# Designing a minibinder against Killer protein

The target was Killer protein from Methylobacterium.

Target sequence: MIQSFHDSMTEAVFRGRCPKGFPADLFKAARRRLIALDGATALDDLKIPTSNRLHPLTADRAGQHAIAVNDQFRICFVWTDAGPERVEFTDYH

Starting binder sequence: DELEATRELYRLTFDAMERELRRKGASEEAIEELRRIKRRFMAVIERDPDNPAAADAFLAVNMRVAQ

This is the structural model for those sequences.
């Protein structure tokens, strides 16, 4: 289960609200990934589907992983024994 | 395909919920209730994997199982 969110925008999308400024055309796809993340019991569960492109992050995000929403946006998180923490919808950088 | 992957994700997560309930020693009545919920839910998801009411119901069930 998701333990925490980085920001209120990501939490709103998870709760089924499309906040102001969120890309409306990505709302359903982003929510699908957040629901998947909430239901995952192990990090490796997120390797499927392969379109998630699950990967570790580096540099200033070392210790995080990401799953893709599309070519421009991803969901980043810290995986812990209790579940994913600091869950964040953001662009690629 | 994204929609079929979504259906598979929900199916796998319900199976994990049942395993977790059994591990916690849940009654057979509780297991049968989860199975009824899964059947109703999967019928909706089969036709509309992005149904928002189904997603809300799934999150509520997952929270109950996790506690």
């Amino acid at each position: 289960m998701i333990q925490s969110f980085h920001d209120s925008m990501t939490e709103a999308v998870f709760r089924g609200r499309c906040p102001k400024g969120f890309p409306a055309d990505l709302f359903k796809a982003a929510r699908r990934r957040l629901i998947a993340l909430d239901g995952a019991t192990a990090l490796d569960d997120l390797k499927i589907p392969t379109s998630n492109r699950l990967h570790p992050l580096t540099a200033d995000r070392a210790g995080q992983h990401a799953i893709a929403v599309n070519d421009q946006f991803r969901i980043c998180f810290v995986w812990t024994d209790a579940g994913p923490e600091r869950v964040e919808f953001t662009d690629y950088h | 395909d994204e929609l079929e992957a979504t259906r598979e994700l929900y199916r796998l997560t319900f199976d994990a919920m049942e395993r977790e309930l059994r591990r916690k020693g849940a009654s057979e009545e509780a297991i049968e209730e989860l199975r009824r919920i899964k059947r109703r839910f999967m019928a909706v998801i089969e036709r509309d994997p992005d149904n928002p009411a189904a997603a809300d119901a799934f999150l509520a069930v997952n929270m109950r199982v996790a506690q």

All structures and effects described here were predicted, and none came from measurement.

## The binder's outer helices and loop

The first variant carried A55E in helix 3 of the binder, and predicted binding was reduced. Neither it nor the starting design could be placed reliably on the target, so contacts could not explain the loss. The starting design remained the parent, the best design so far and the basis for each comparison.

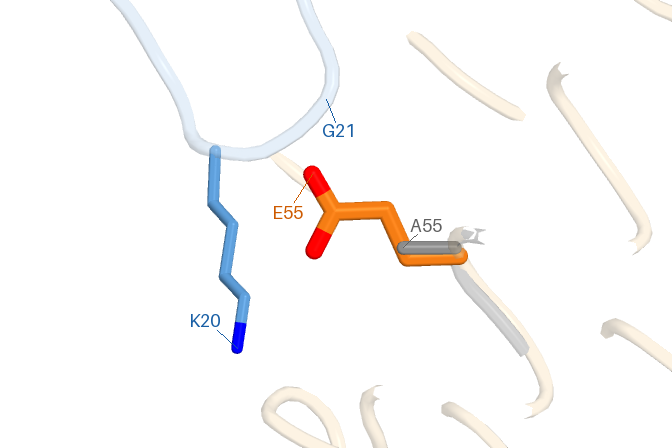
Binder substitution A55E near target K20 and G21, with the old binder laid onto the new pose, the old side chain in gray, the new one in orange and target residues in blue. Only one of the repeated predictions is pictured each time, with dashes for its possible hydrogen bonds; the text follows the consensus of the predictions, so the two can differ.

E2M, in helix 1, left predicted binding essentially unchanged. An acidic side chain became a nonpolar one, but the binding mode stayed uncertain and the substitution was not kept.

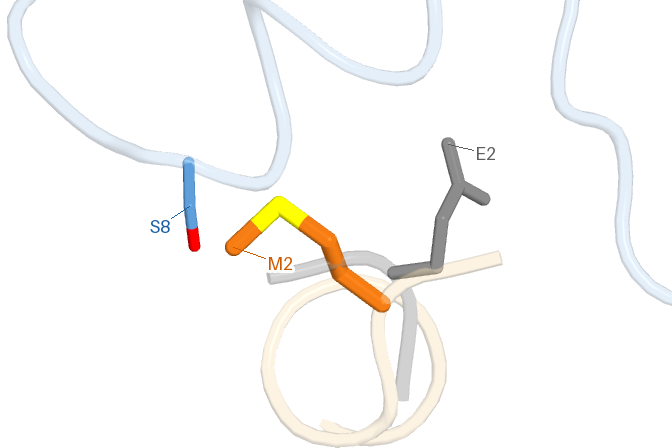
Binder substitution E2M near target S8, with the old binder laid onto the new pose.

The loop substitution D50E had a negative predicted effect. It preserved the charge and added one methylene group, but without a dependable model of either complex, the cause was unclear.

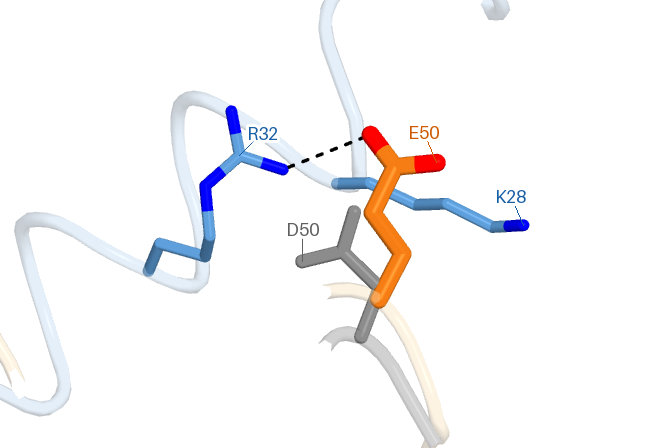
Binder substitution D50E with target K28 and R32.

With L9Y in helix 1, the binder was predicted to bind more weakly. Leucine gave way to an aromatic ring with a polar hydroxyl, and again no trustworthy contacts were available to interpret.

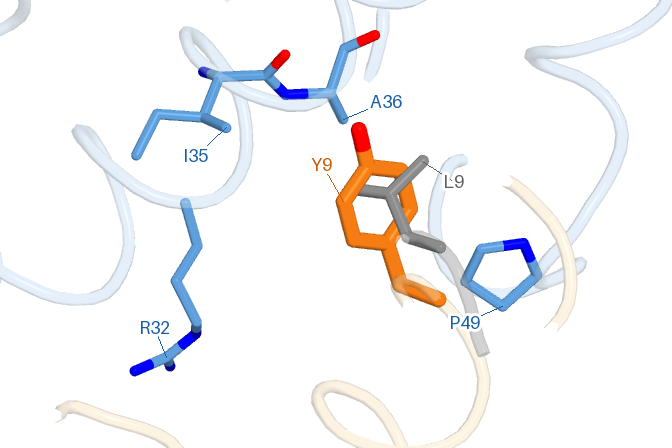
Binder substitution L9Y with target R32, I35, A36 and P49.

## The surface around target I35

The next variant combined L9F in helix 1 with M63R in helix 3, and predicted binding was greatly improved. The binder now took up a well-defined position, with its F9 resting against target I35, A36 and G39. Alanine and glycine leave room on a helix surface, which probably suited a flat, nonpolar ring. Binder R63 lay against target M1 and formed a salt bridge with target D38, despite the like charge of target R15 nearby. Neither substitution was tested alone, so the gain belonged to the pair, and this variant became the parent.

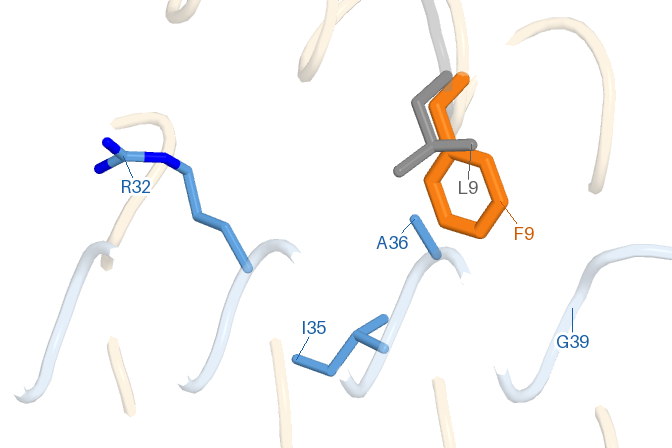
Binder substitution L9F with target R32, I35, A36 and G39.

Pairing D50E in the loop with L59F in helix 3 greatly reduced predicted binding. In the parent, binder D50 had contacted target K28 and R32, forming a salt bridge with the latter, while binder L59 had packed against target F14 and I35. The variant had no reliable placement. Phenylalanine may have been too bulky for the site, but D50E had also been unfavorable earlier, and either could have been responsible.

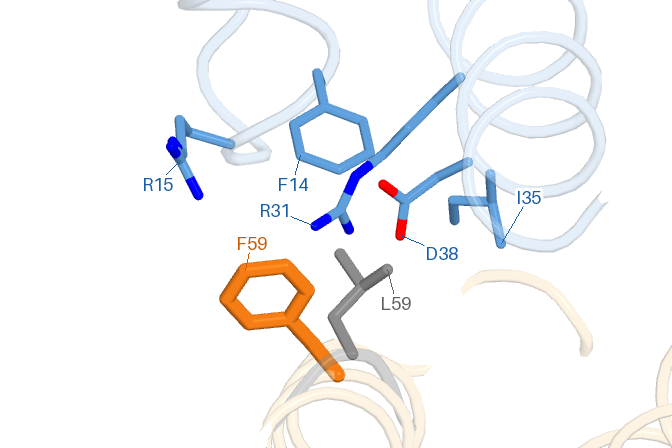
Binder substitution L59F near target F14, R15, R31, I35 and D38, with the variant laid onto the parent's pose.

A55G had a strongly negative predicted effect. Binder A55 had only grazed target R31 and I35, so lost contact alone hardly explained why the binding mode became uncertain. Glycine makes a backbone more flexible and may have destabilized helix 3.

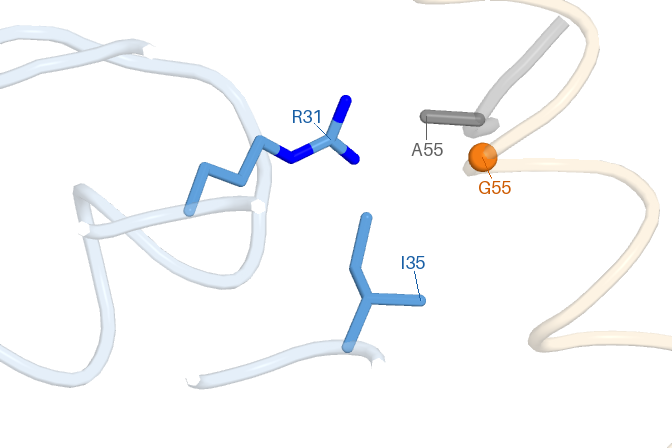
Binder substitution A55G with target R31 and I35.

The F9P variant was predicted to bind far more weakly. It lacked the ring that had covered target I35, A36 and G39, and no clear arrangement of the complex emerged. Proline also lacks the amide hydrogen needed for helical hydrogen bonding, so it probably disturbed helix 1 as well as the packing.

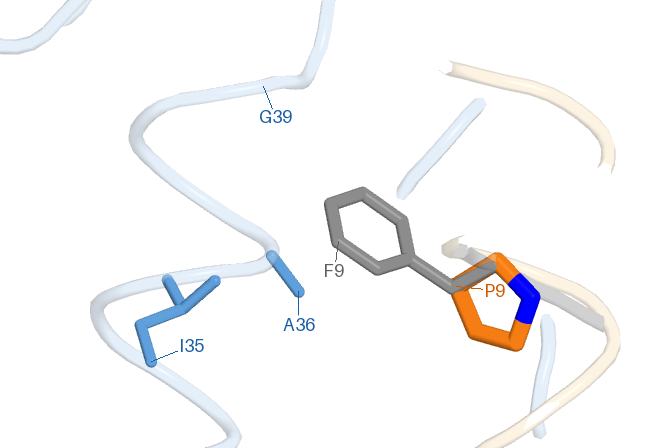
Binder substitution F9P near target I35, A36 and G39, with the variant laid onto the parent's pose.

## Along the target helix from R31 to G39

With A55Q, predicted binding was greatly improved. Where alanine had made only marginal contact, binder Q55 packed against target R31 and I35 and formed a hydrogen bond to that arginine. Glutamine apparently had both the length to reach this surface and an amide suited to accepting a hydrogen bond. Elsewhere, binder E2 lost its hydrogen bond to target S51, and binder D50 lost its packing against target R32. This variant became the parent.

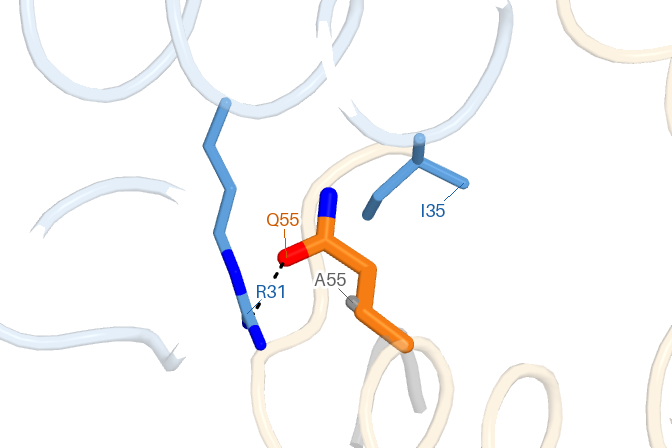
Binder substitution A55Q with target R31 and I35.

T13Q, in helix 1, had an approximately neutral predicted effect. Binder T13 had made no consistent contact, whereas Q13 lay against target G39 and formed a hydrogen bond to its backbone. Binder E2 also gained packing against target P49 and a hydrogen bond to target S51. Polar groups must shed water to pair up, which may have offset the added contacts. The parent kept T13.

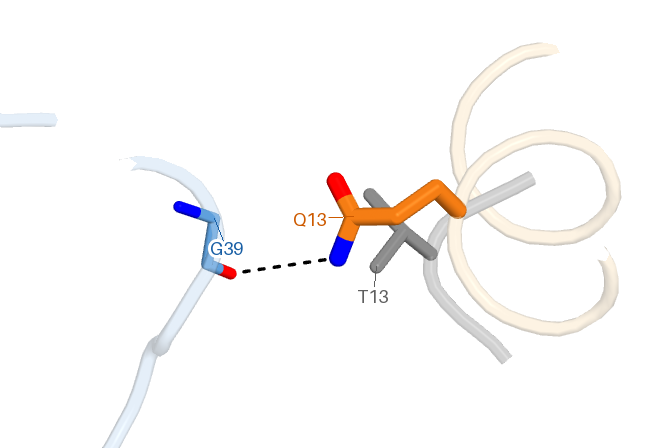
Binder substitution T13Q with target G39.

Predicted binding was sharply reduced by L59Q. Binder L59 had sat against the nonpolar side chains of target F14 and I35, and with glutamine the complex was no longer well defined. A polar amide was probably a poor match for this hydrophobic patch. The earlier variant containing L59F hinted that shape mattered too, although it did not isolate that effect.

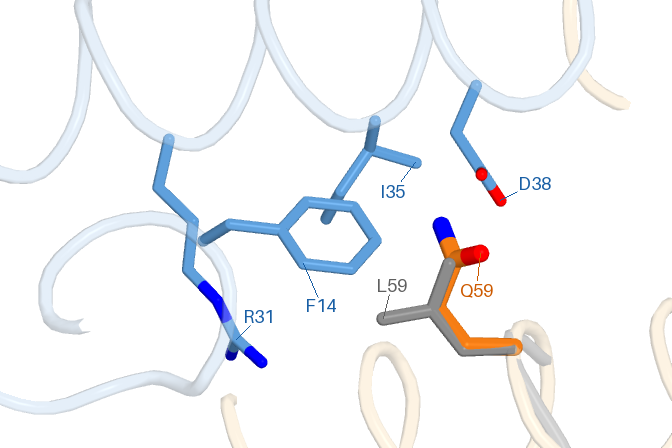
Binder substitution L59Q near target F14, R31, I35 and D38, with the variant laid onto the parent's pose.

A variant with both Q55T and D56W in helix 3 was predicted to bind much more weakly. Both parent residues had engaged target R31, Q55 through a hydrogen bond and D56 through a salt bridge, and the variant could not be positioned with confidence. Threonine is short and branched, while tryptophan is bulky and uncharged. Either could plausibly have loosened the hold on the arginine, and their effects could not be separated.

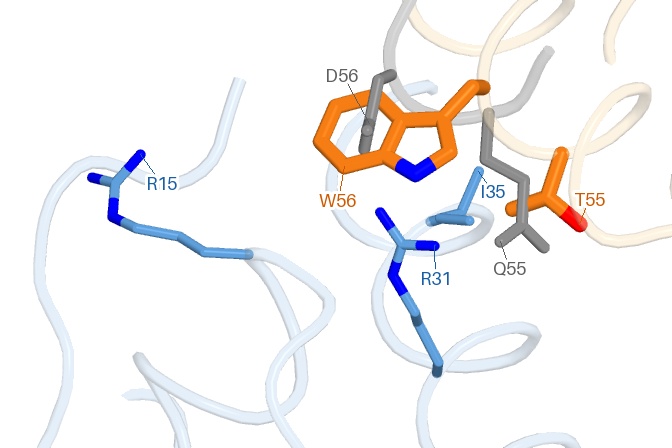
Binder substitutions Q55T and D56W with target R15, R31 and I35.

Together, T6S in helix 1 and D56K in helix 3 had a strongly negative predicted effect. Binder T6 had packed against target R32, and binder D56 had paired with target R31; the variant's contacts were uncertain. Lysine would have put a positive charge beside that arginine, a likely source of repulsion, but loss of the threonine methyl group may also have contributed.

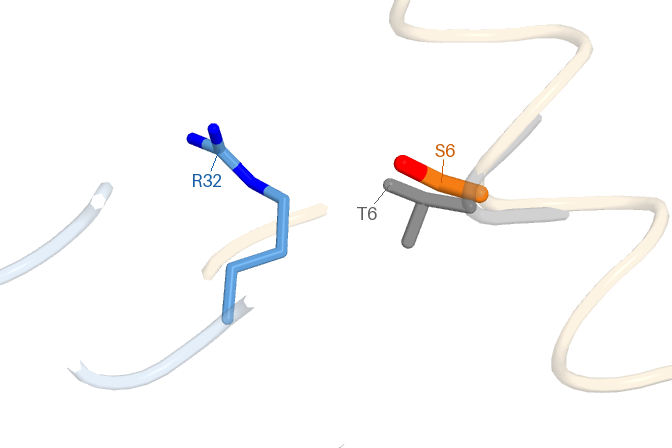
Binder substitution T6S near target R32, with the variant laid onto the parent's pose.

Q55E greatly reduced predicted binding. Glutamate resembles glutamine in size and might have been expected to turn the hydrogen bond with target R31 into a salt bridge, yet the binder lost its defined placement. The contacts did not explain this. One possibility was that a charge was poorly tolerated beside nonpolar target I35 and acidic binder D56, which would also fit the earlier A55E result.

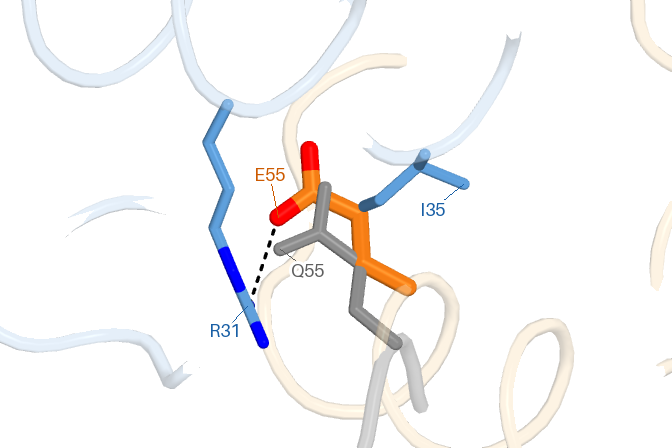
Binder substitution Q55E with target R31 and I35.

## The flanks at target R32 and M1

The L3D variant, altered near the start of helix 1, was predicted to bind more tightly. Binder L3 had lacked any persistent target contact, whereas D3 formed a salt bridge with target R32. Nearby, binder E2 gave up its own salt bridge with that arginine and regained its hydrogen bond to target S51. Packing was lost between binder T6 and target R32, and between binder D50 and target K28. The new charge pair apparently helped outweigh these losses, and the variant became the parent.

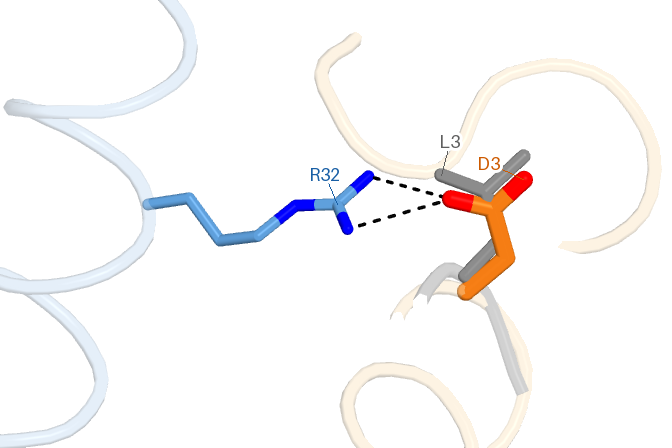
Binder substitution L3D with target R32.

One helical turn along, T6E had a strongly negative predicted effect. Binder T6 had only brushed target R32, while E6 packed against it and formed a salt bridge, so the contacts alone did not account for the outcome. Binder D3 and D50 already paired with this arginine in the parent, and another carboxylate may have crowded or repelled them.

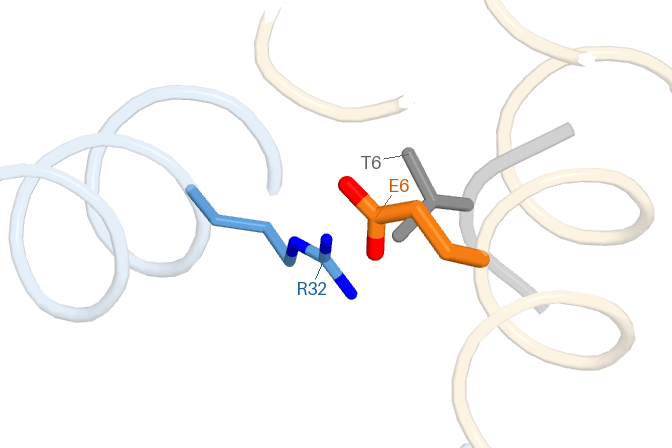
Binder substitution T6E with target R32.

With N62Y in helix 3, predicted binding was greatly reduced. Binder N62 had rested against target M1, and the tyrosine variant had no dependable binding mode. The much larger side chain may not have fitted the available space.

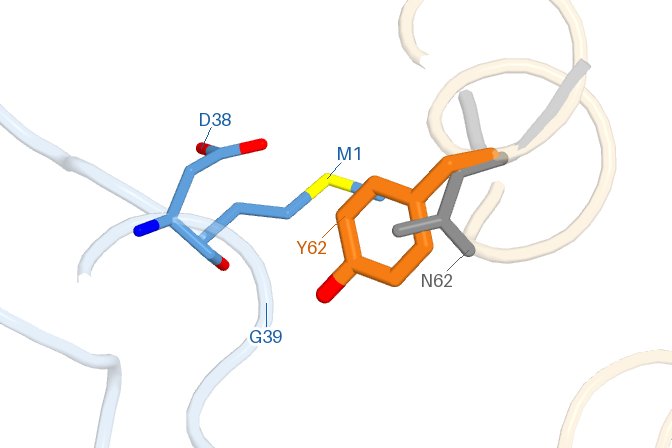
Binder substitution N62Y near target M1, D38 and G39, with the variant laid onto the parent's pose.

## The whole interface

The best design overall carried L3D, L9F, A55Q and M63R. It was predicted to bind far more tightly than the starting design, and its interface was modelled with confidence.

Final binder sequence: DEDEATREFYRLTFDAMERELRRKGASEEAIEELRRIKRRFMAVIERDPDNPAAQDAFLAVNRRVAQ

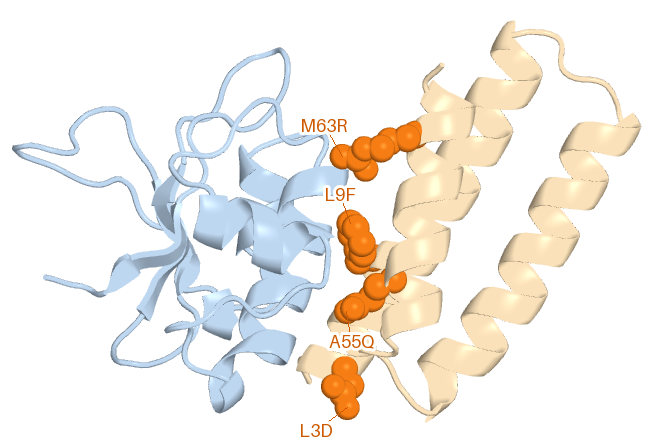
The final complex, with the target in pale blue, the binder in pale orange and the side chains that differ from the start as orange spheres.

The predictions favored a nonpolar center built around target I35. Binder F9, Y10, F58 and L59 all packed there, with phenylalanine at position 9 also covering target A36 and G39, and leucine at position 59 reaching target F14.

Around that center, they favored specific polar partners for the target's arginines: neutral Q55 and acidic D56 for target R31, acidic D3 and D50 for target R32, and acidic E2 for target R33. Binder E2 and A5 also lay against target P49. On the other flank, binder N62, R63 and A66 met target M1, and the basic R63, introduced together with F9, paired with target D38.

The predictions disfavored proline or tyrosine at binder position 9, glycine or glutamate at 55, a polar amide at 59 and a bulky ring at 62. Variants that replaced binder D56 also fared poorly, though each carried another substitution. Glutamine at 13 added contacts without predicted benefit, and glutamate at 6 added them at a large predicted cost, so an extra hydrogen bond or salt bridge was not in itself a reason to keep a substitution.